A leucine on one helix of the Dyadobacter plasmid maintenance system antidote protein, a member of the XRE family, marks the site considered here. Other hydrophobic side chains lie near it, bordered by lysines, a glutamate and a loop glutamine.

The target sequence is: MDALTKLKLTAVPDTEWVKDAEYRQENRYWLRVSGTIALAVLRTLREKGITQREFAGLMGCSPQYISKIVKGSENLTLETICKMEKVLQIKLIETPFSHLHDEKHSSQAGQ

The starting binder is a 121-residue nanobody: EVQLVESGGGLVKPGGSLRLSCAASGFTVRKSTIIWFRQAPGKEREFVSAIIGEDEINYVDSVKGRFTISRDNAKNSLYLQMNSLRAEDTAVYYCAALGRSYRRSRISMYWGQGTLVTVSS

Predicted starting complex, target first:
Amino acid sequence: MDALTKLKLTAVPDTEWVKDAEYRQENRYWLRVSGTIALAVLRTLREKGITQREFAGLMGCSPQYISKIVKGSENLTLETICKMEKVLQIKLIETPFSHLHDEKHSSQAGQ
Amino acid sequence: EVQLVESGGGLVKPGGSLRLSCAASGFTVRKSTIIWFRQAPGKEREFVSAIIGEDEINYVDSVKGRFTISRDNAKNSLYLQMNSLRAEDTAVYYCAALGRSYRRSRISMYWGQGTLVTVSS
């Protein structure tokens, strides 16, 4: 009998944390990515002196949504990720073909 | 090196209009995040509006429909047209940019010195 099954058989009335654990295990692959994005955003806001409320204004969304993003629990859309990259002028994701888009940066060498 | 210079503030009656300008030097406004903030006496700094990149524009809810942000790439400047002004719009307005000077690769936050807008009878 595994630990999760044993816990369910002996659980007290508070099942909220059990539901949270199951959700996080089921979704761990993208939650890991969301967590690393959240860390990068928080570091950038601190470095730039931008509050989360101000960042919400820049993003055109609620402060509550920014709070979810920085907790690392949000399933971010590519649109949202790209908007954060543009607003903060940082890179948050790359793909194996991201360097194909860097061609014009190479042709502009000499900056 | 980077400079942001605000102008166009002044005293105006409720319901009136003002146009603020921000002249930028040391970077190009075309691809930068350019932001208007304001700070009323005794209050925290507040986001007002921004142009993000080439075409994304956001406003704080309290100014939507009354304020219009715009950019003139040829003059390397941006503007804030403020219509239907209210007493609660009274503040020092700051132009800010999140960008990179051509000498360094690091992205930094730059601020102007502010221009005062007073809305009073």
């Amino acid at each position: 009998m595994d630990a999760l099954t044993k816990l369910k058989l002996t659980a007290v009335p508070d099942t909220e944390w059990v539901k949270d654990a199951e959700y996080r295990q089921e979704n761990r692959y993208w939650l890991r990515v969301s967590g690393t994005i959240a860390l990068a955003v928080l570091r950038t806001l601190r470095e730039k002196g931008i509050t989360q409320r101000e960042f919400a204004g820049l993003m055109g969304c609620s402060p509550q949504y920014i709070s979810k993003i920085v907790k690392g629990s949000e399933n971010l859309t590519l649109e949202t990720i790209c908007k954060m990259e543009k607003v903060l002028q940082i890179k948050l994701i790359e793909t194996p073909f991201s360097h194909l888009h860097d061609e014009k940066h190479s042709s502009q060498a000499g900056q | 090196e980077v400079q942001l210079v605000e102008s166009g503030g002044g005293l105006v009656k409720p319901g009136g209009s003002l146009r603020l300008s921000c002249a930028a030097s040391g970077f190009t406004v075309r691809k930068s995040t350019i932001i208007w903030f304001r700070q009323a006496p005794g209050k925290e700094r507040e986001f007002v509006s921004a142009i993000i990149g080439e075409d994304e524009i956001n406003y704080v809810d309290s100014v939507k429909g009354r304020f219009t942000i715009s950019r003139d790439n040829a003059k390397n400047s941006l503007y804030l047209q403020m219509n239907s002004l209210r007493a609660e719009d009274t503040a020092v307005y700051y132009c800010a940019a999140l960008g990179r000077s051509y000498r360094r690769s690091r992205i930094s936050m730059y601020w102007g010195q502010g221009t005062l807008v007073t809305v009073s009878s």

Every structure and every effect on binding here is a computational prediction, and none is measured. Numbering runs sequentially along each chain, with no antibody scheme.

At the start, binder I35, F47 and I52 gather around that leucine, target L58. In CDR3, binder L98, I107 and M109 cover target K48, I50, L88 and Q89, while framework R45 pairs with target E54. Each variant is made from, and compared with, the best so far, called the working design.

Q: Would you keep the A50F/S108T variant or drop it?

A: Drop it; predicted binding suffers badly. Binder A50 in CDR2 only grazes target L58, as binder S108 in CDR3 does target K48, and the variant cannot be placed reliably. A phenyl ring may not fit where alanine sits, though the two mutations are not separated.

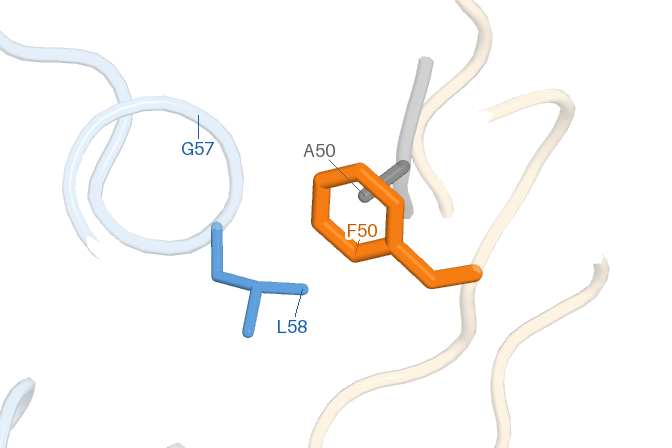
Binder A50F near target G57 and L58, with the old side chain gray, the new one orange and target residues blue. These views use one predicted model apiece and draw its polar contacts as dashes; a bond that most other predictions lack is treated as absent in the text.

Q: Would K31F/N58F hurt how this binder sticks to the target?

A: Yes, it is predicted to hurt greatly. Binder N58 in CDR2 hydrogen-bonds to the backbone of target L58, while K31 in CDR1 hardly reaches target Q89. No trustworthy complex emerges for the variant. Phenylalanine's side chain cannot make that hydrogen bond, which may be part of the cost.

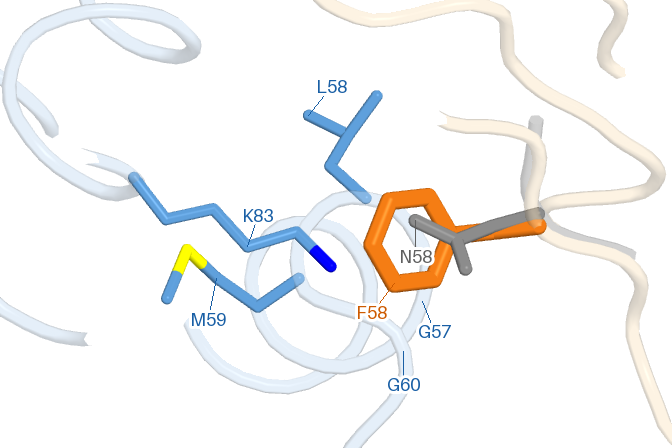
N58F overlaid on the earlier pose, near target L58, M59, G60 and K83.

Q: What does I52Y/L98I do to the interaction with the target?

A: It tightens the modelled interaction, and this becomes the working design. In CDR2, Y52 stays against target K86 and V87 but leaves L58. In CDR3, I98 keeps target K48 and L88 and adds Q89. Binder K31 gains a backbone hydrogen bond to Q89 and binder T33 settles against V87, while binder E56 loses its salt bridge to target K83 and binder I107 its backbone bond to K48. A closer fit along target V87 to Q89 may outweigh those losses.

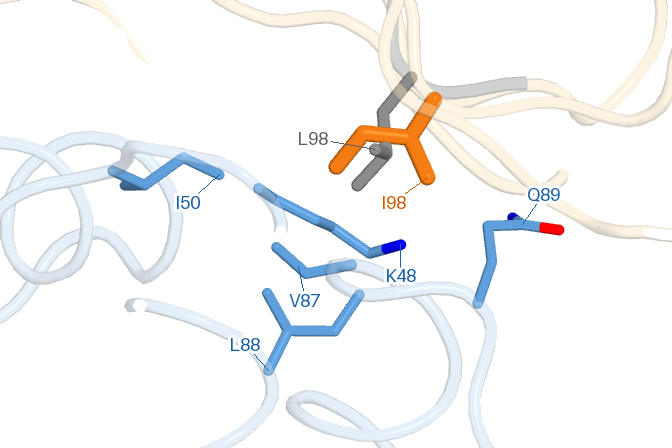
L98I among target K48, I50, V87, L88 and Q89.

Q: With K31G/I35A, does the binder become less sticky toward the target?

A: Yes, far less sticky, by prediction. These CDR1 positions supply the backbone bond to target Q89 and packing against target L58, and the variant finds no dependable placement. Alanine probably leaves L58 less covered, and glycine may loosen the loop.

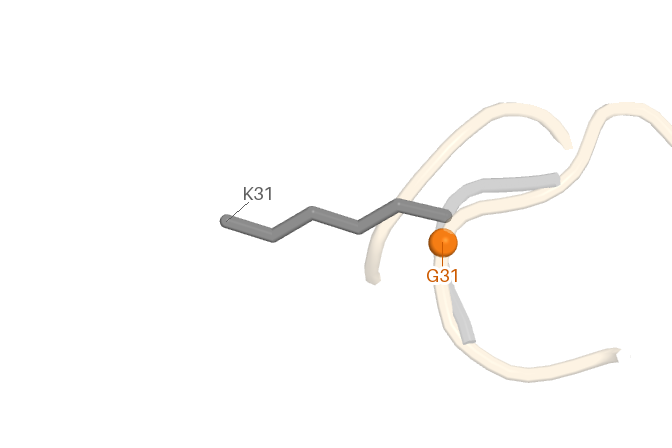
K31G, with no target residue near enough to draw.

Q: Is Y52W/M109L neutral as far as binding goes?

A: No, it is computed to be very detrimental. Binder Y52 rests on target K86 and V87, and binder M109 on target K48 and I50. The new contacts are uncertain, but the larger indole or the branched leucine may fit these surfaces poorly.

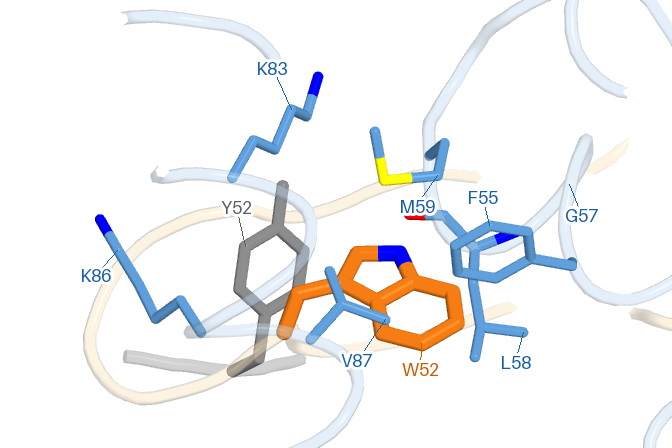
Y52W overlaid on the earlier pose, near target L58, K83, K86 and V87.

Q: Would you keep R30K/I98L or drop it?

A: Drop it; expected binding suffers. Binder position 30 in CDR1 has no lasting contact with either side chain. Leucine at 98 holds target K48 and L88 but trades Q89 for I50. This suggests that isoleucine's branching suits the spot better, although an indirect effect of R30K remains possible.

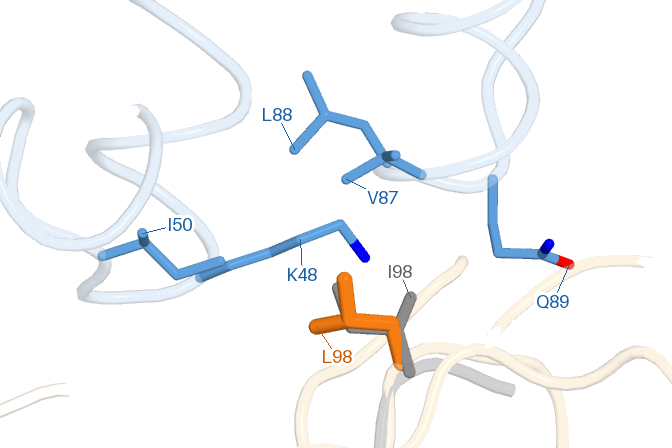
I98L beside target K48, I50, L88 and Q89.

Q: Would I98L/M109W hurt the binder's hold on the target?

A: Yes, the predicted harm is large. Binder I98 and M109 both lean on target K48, and the variant has no credible docked arrangement. Tryptophan may crowd this shared patch, adding to any cost of leucine at 98.

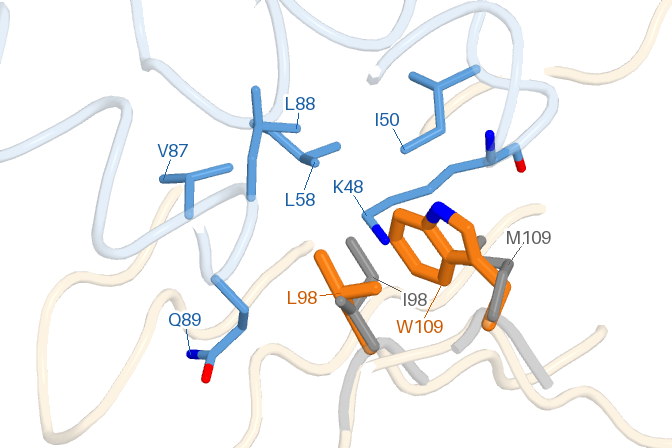
I98L/M109W overlaid on the earlier pose, near target K48, I50, L88 and Q89.

Q: What does K31A/I35V/N58D/I107V do to the interaction?

A: It loosens the computed interaction sharply. Binder K31 and I107 meet target Q89, and binder I35 and N58 meet target L58, so both regions change at once. Smaller side chains or aspartate's charge near a backbone carbonyl could be responsible, but without a reliable structure the cause stays open.

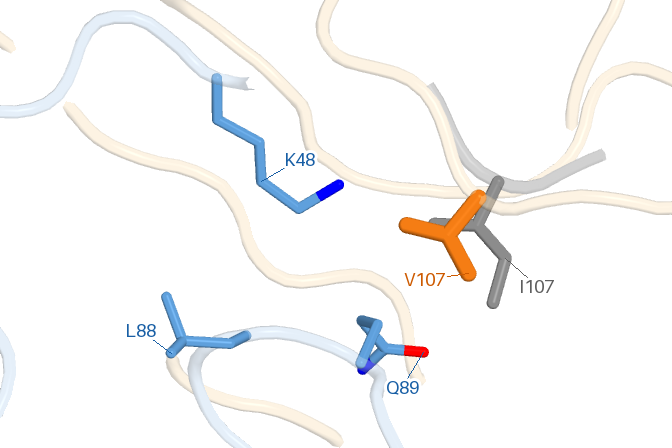
I107V overlaid on the earlier pose, near target K48, L88 and Q89.

Q: With S32I/I35V/E56Q/N58S, does the binder become less sticky?

A: Yes, it is predicted to be less sticky. In CDR2, neutral Q56 loses the salt bridge to target K86, a plausible cost. Binder V35 still touches target L58, S58 keeps the bond to its backbone, and position 32 still only brushes target Q89. Binder residues 99 to 101 pick up contacts with target K48 and Q89, while binder K31 and I107 release Q89.

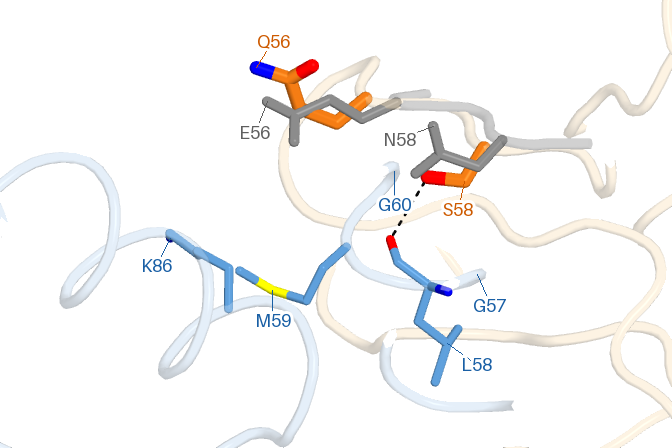
N58S and E56Q near target L58, G60 and K86.

Q: Is T33Y/A50L a neutral change for binding?

A: No, it is strongly detrimental in the model. Binder T33 in CDR1 hydrogen-bonds to the backbone of target K86 and V87, and binder A50 sits at the edge of target L58. The variant yields no convincing complex, perhaps because bulkier residues hold the two surfaces apart.

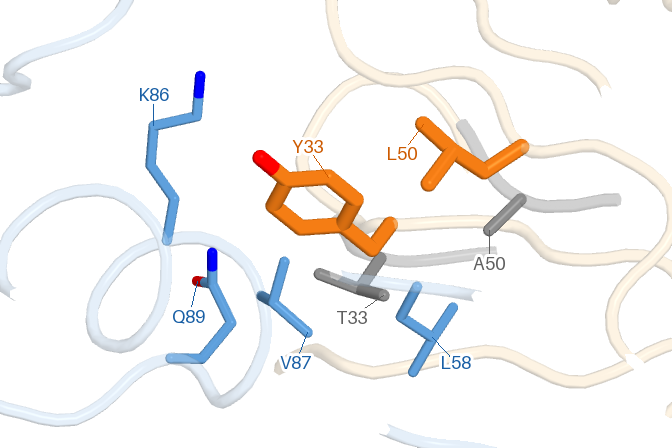
T33Y/A50L near target L58, K86, V87 and Q89.

Q: Would you keep the E56D/N58Y variant or drop it?

A: Drop it; predicted binding falls steeply. Binder E56 pairs with target K86, and binder N58 lies against target G60 while bonding to the L58 backbone. Where the variant sits is unclear. Aspartate preserves the charge, so the bulky tyrosine is the likelier cause.

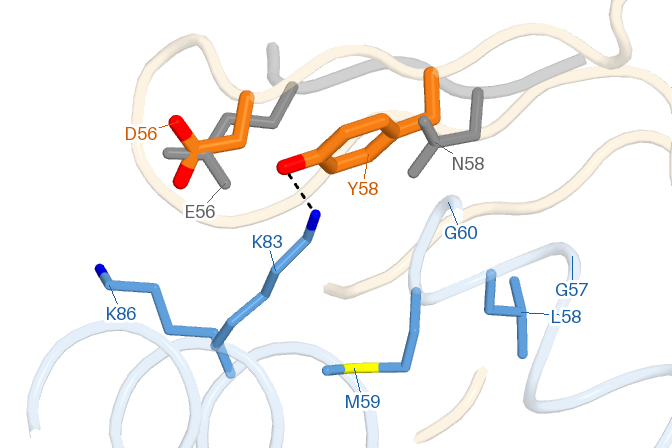
E56D/N58Y near target L58, G60, K83 and K86.

Q: Would K31Q/I35W hurt how the binder sticks?

A: Yes, it is expected to hurt a great deal, and no reliable arrangement results. Binder K31 bonds to target Q89 through its backbone, which glutamine could also do. Tryptophan at 35, however, may overfill the space that isoleucine occupies against target L58.

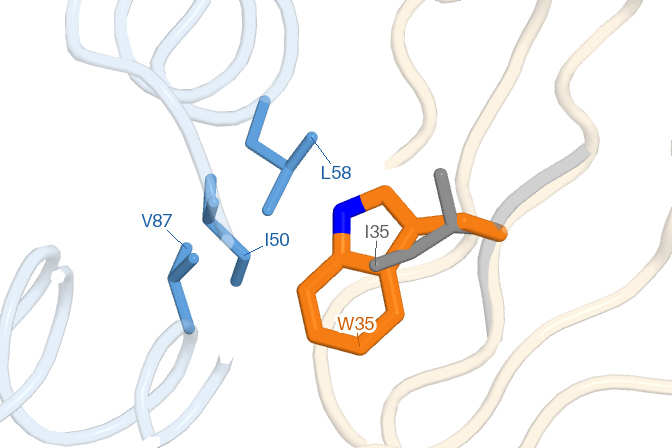
I35W overlaid on the earlier pose, near target I50, L58 and V87.

Q: What does I35A/Y52I do to the interaction with the target?

A: It greatly loosens the predicted interaction. Binder I52 still meets target K86 and V87, but A35 scarcely reaches target L58. The binder shifts, so its R45 loses the bond to target G49 and its F47 leaves target E54. Thinner hydrophobic cover over L58 is a reasonable explanation.

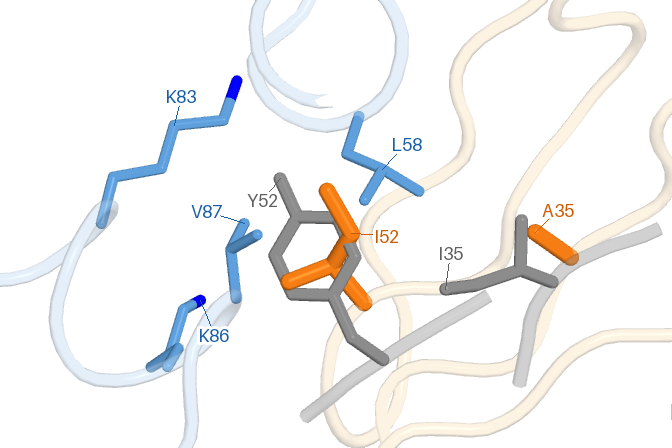
I35A/Y52I near target L58, K83, K86 and V87.

Q: With G99A/I107T, does the binder become less sticky toward the target?

A: No, it is modelled as stickier and becomes the working design. In CDR3, T107 stays against target Q89 and adds a hydrogen bond to target K48, which plausibly suits this polar rim. Binder position 99 makes no persistent contact before or after, though alanine might stiffen the loop.

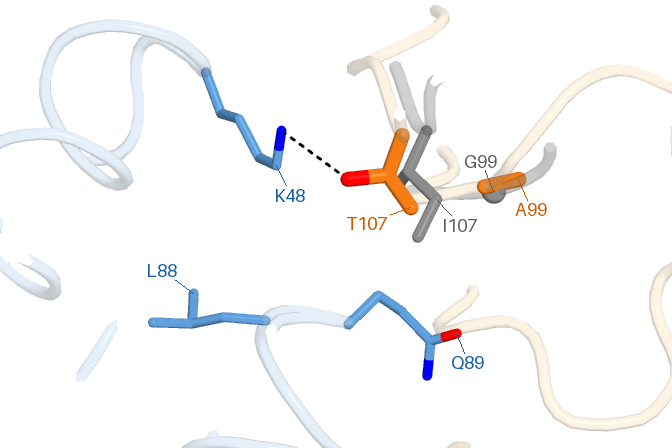
G99A/I107T near target K48, L88 and Q89.

Q: Is T33Y/T107S neutral as far as binding goes?

A: No, the prediction is highly detrimental. Binder T33 bonds to the backbone of target K86 and V87, and binder T107 to target K48; the variant's contacts cannot be trusted. Serine retains a hydroxyl, and both variants carrying T33Y fare badly, so suspicion falls on the tyrosine.

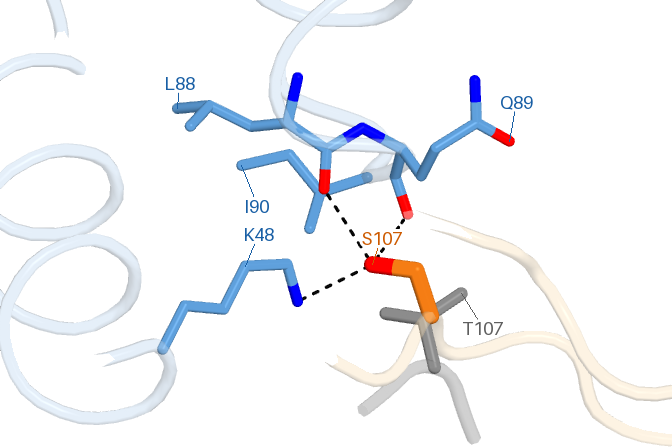
T107S beside target K48, L88, Q89 and I90.

Q: On this working design, would you keep I35A/Y52I or drop it?

A: Drop it; computed binding again suffers heavily. Binder A35 nearly loses target L58, and I52 keeps target K86 and V87 but lacks tyrosine's contact with K83. Framework F37 now touches L58, apparently without making up for the missing isoleucine.

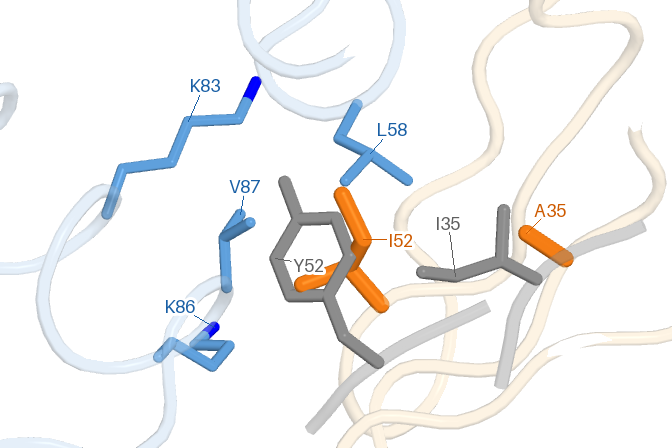
I35A/Y52I with target L58, K83, K86 and V87.

Q: Would R30L/N58Y hurt how this binder sticks to the target?

A: Yes, severely, according to the prediction. Binder position 30 loses only a glancing contact with target Q111. Binder Y58 lies against target M59, G60 and K83 and hydrogen-bonds to K83, but gives up the bond to the L58 backbone. The new contacts seem a poor substitute.

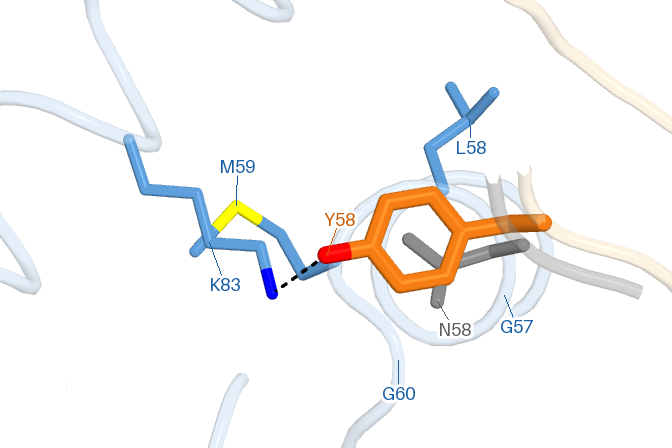
N58Y beside target L58, M59, G60 and K83.

Q: What does K31I/Y52I/E56D/T107A do to the interaction?

A: It tightens the predicted interaction and is carried forward. Binder D56 forms a salt bridge with target K86, which E56 no longer holds in the working design. Binder I31 keeps the backbone bond to target Q89, and A107 bonds to target K48 through its own backbone while still touching Q89. Binder I52 retains target K86 and V87 but leaves K83, and binder T33 stops packing against V87. Binder R100 gains packing and hydrogen bonds with Q89. The new polar contacts may explain the gain, but no single mutation can be credited. Since Y52I is tolerated here, I35A looks like the costlier half of that earlier pair.

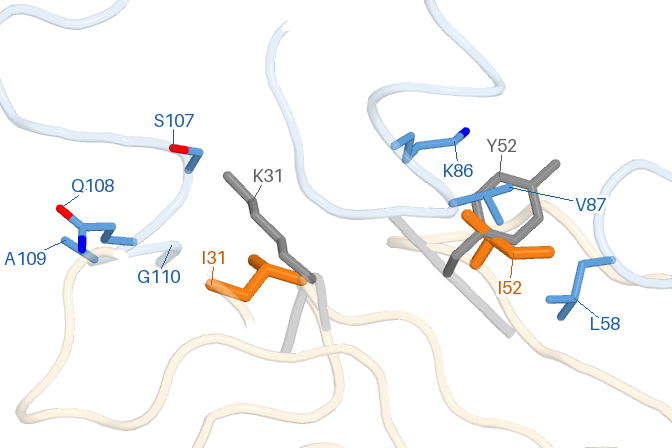
Y52I and K31I with target L58, K86, V87 and target residues S107 to G110.

That variant is the best overall, with a confidently modelled interface and far better predicted binding than the start. Its net mutations are K31I/E56D/L98I/G99A/I107A.

Its sequence is: EVQLVESGGGLVKPGGSLRLSCAASGFTVRISTIIWFRQAPGKEREFVSAIIGEDDINYVDSVKGRFTISRDNAKNSLYLQMNSLRAEDTAVYYCAAIARSYRRSRASMYWGQGTLVTVSS

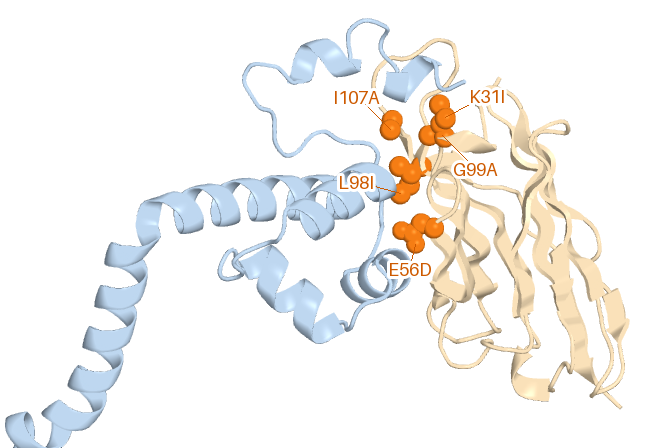
The final complex, with the target pale blue, the binder pale orange and side chains that differ from the start as orange spheres.

The predictions favor hydrophobic cover for target L58 from binder I35 and F47, with a small polar residue, such as binder N58, bonding to its backbone. Alongside, framework F37 and R45 hold target E54, though neither is varied. At target K86 and V87, they favor threonine at binder 33 for backbone hydrogen bonds, isoleucine or tyrosine at 52 for packing, and an acid at 56 to meet the lysine.

Across target K48, I50, L88 and Q89, the favored binder residues are I98 and M109 for packing, R100 for hydrogen bonds, and a compact threonine or alanine at 107. Binder position 31 bonds through its backbone and accepts lysine or isoleucine.

The predictions argue against shrinking binder I35 and against large aromatic residues at binder 33, 35, 50, 58 or 109. Because every variant combines mutations, these preferences are inferences, but together they point to a site that favors moderately sized side chains and keeps its backbone hydrogen bonds close.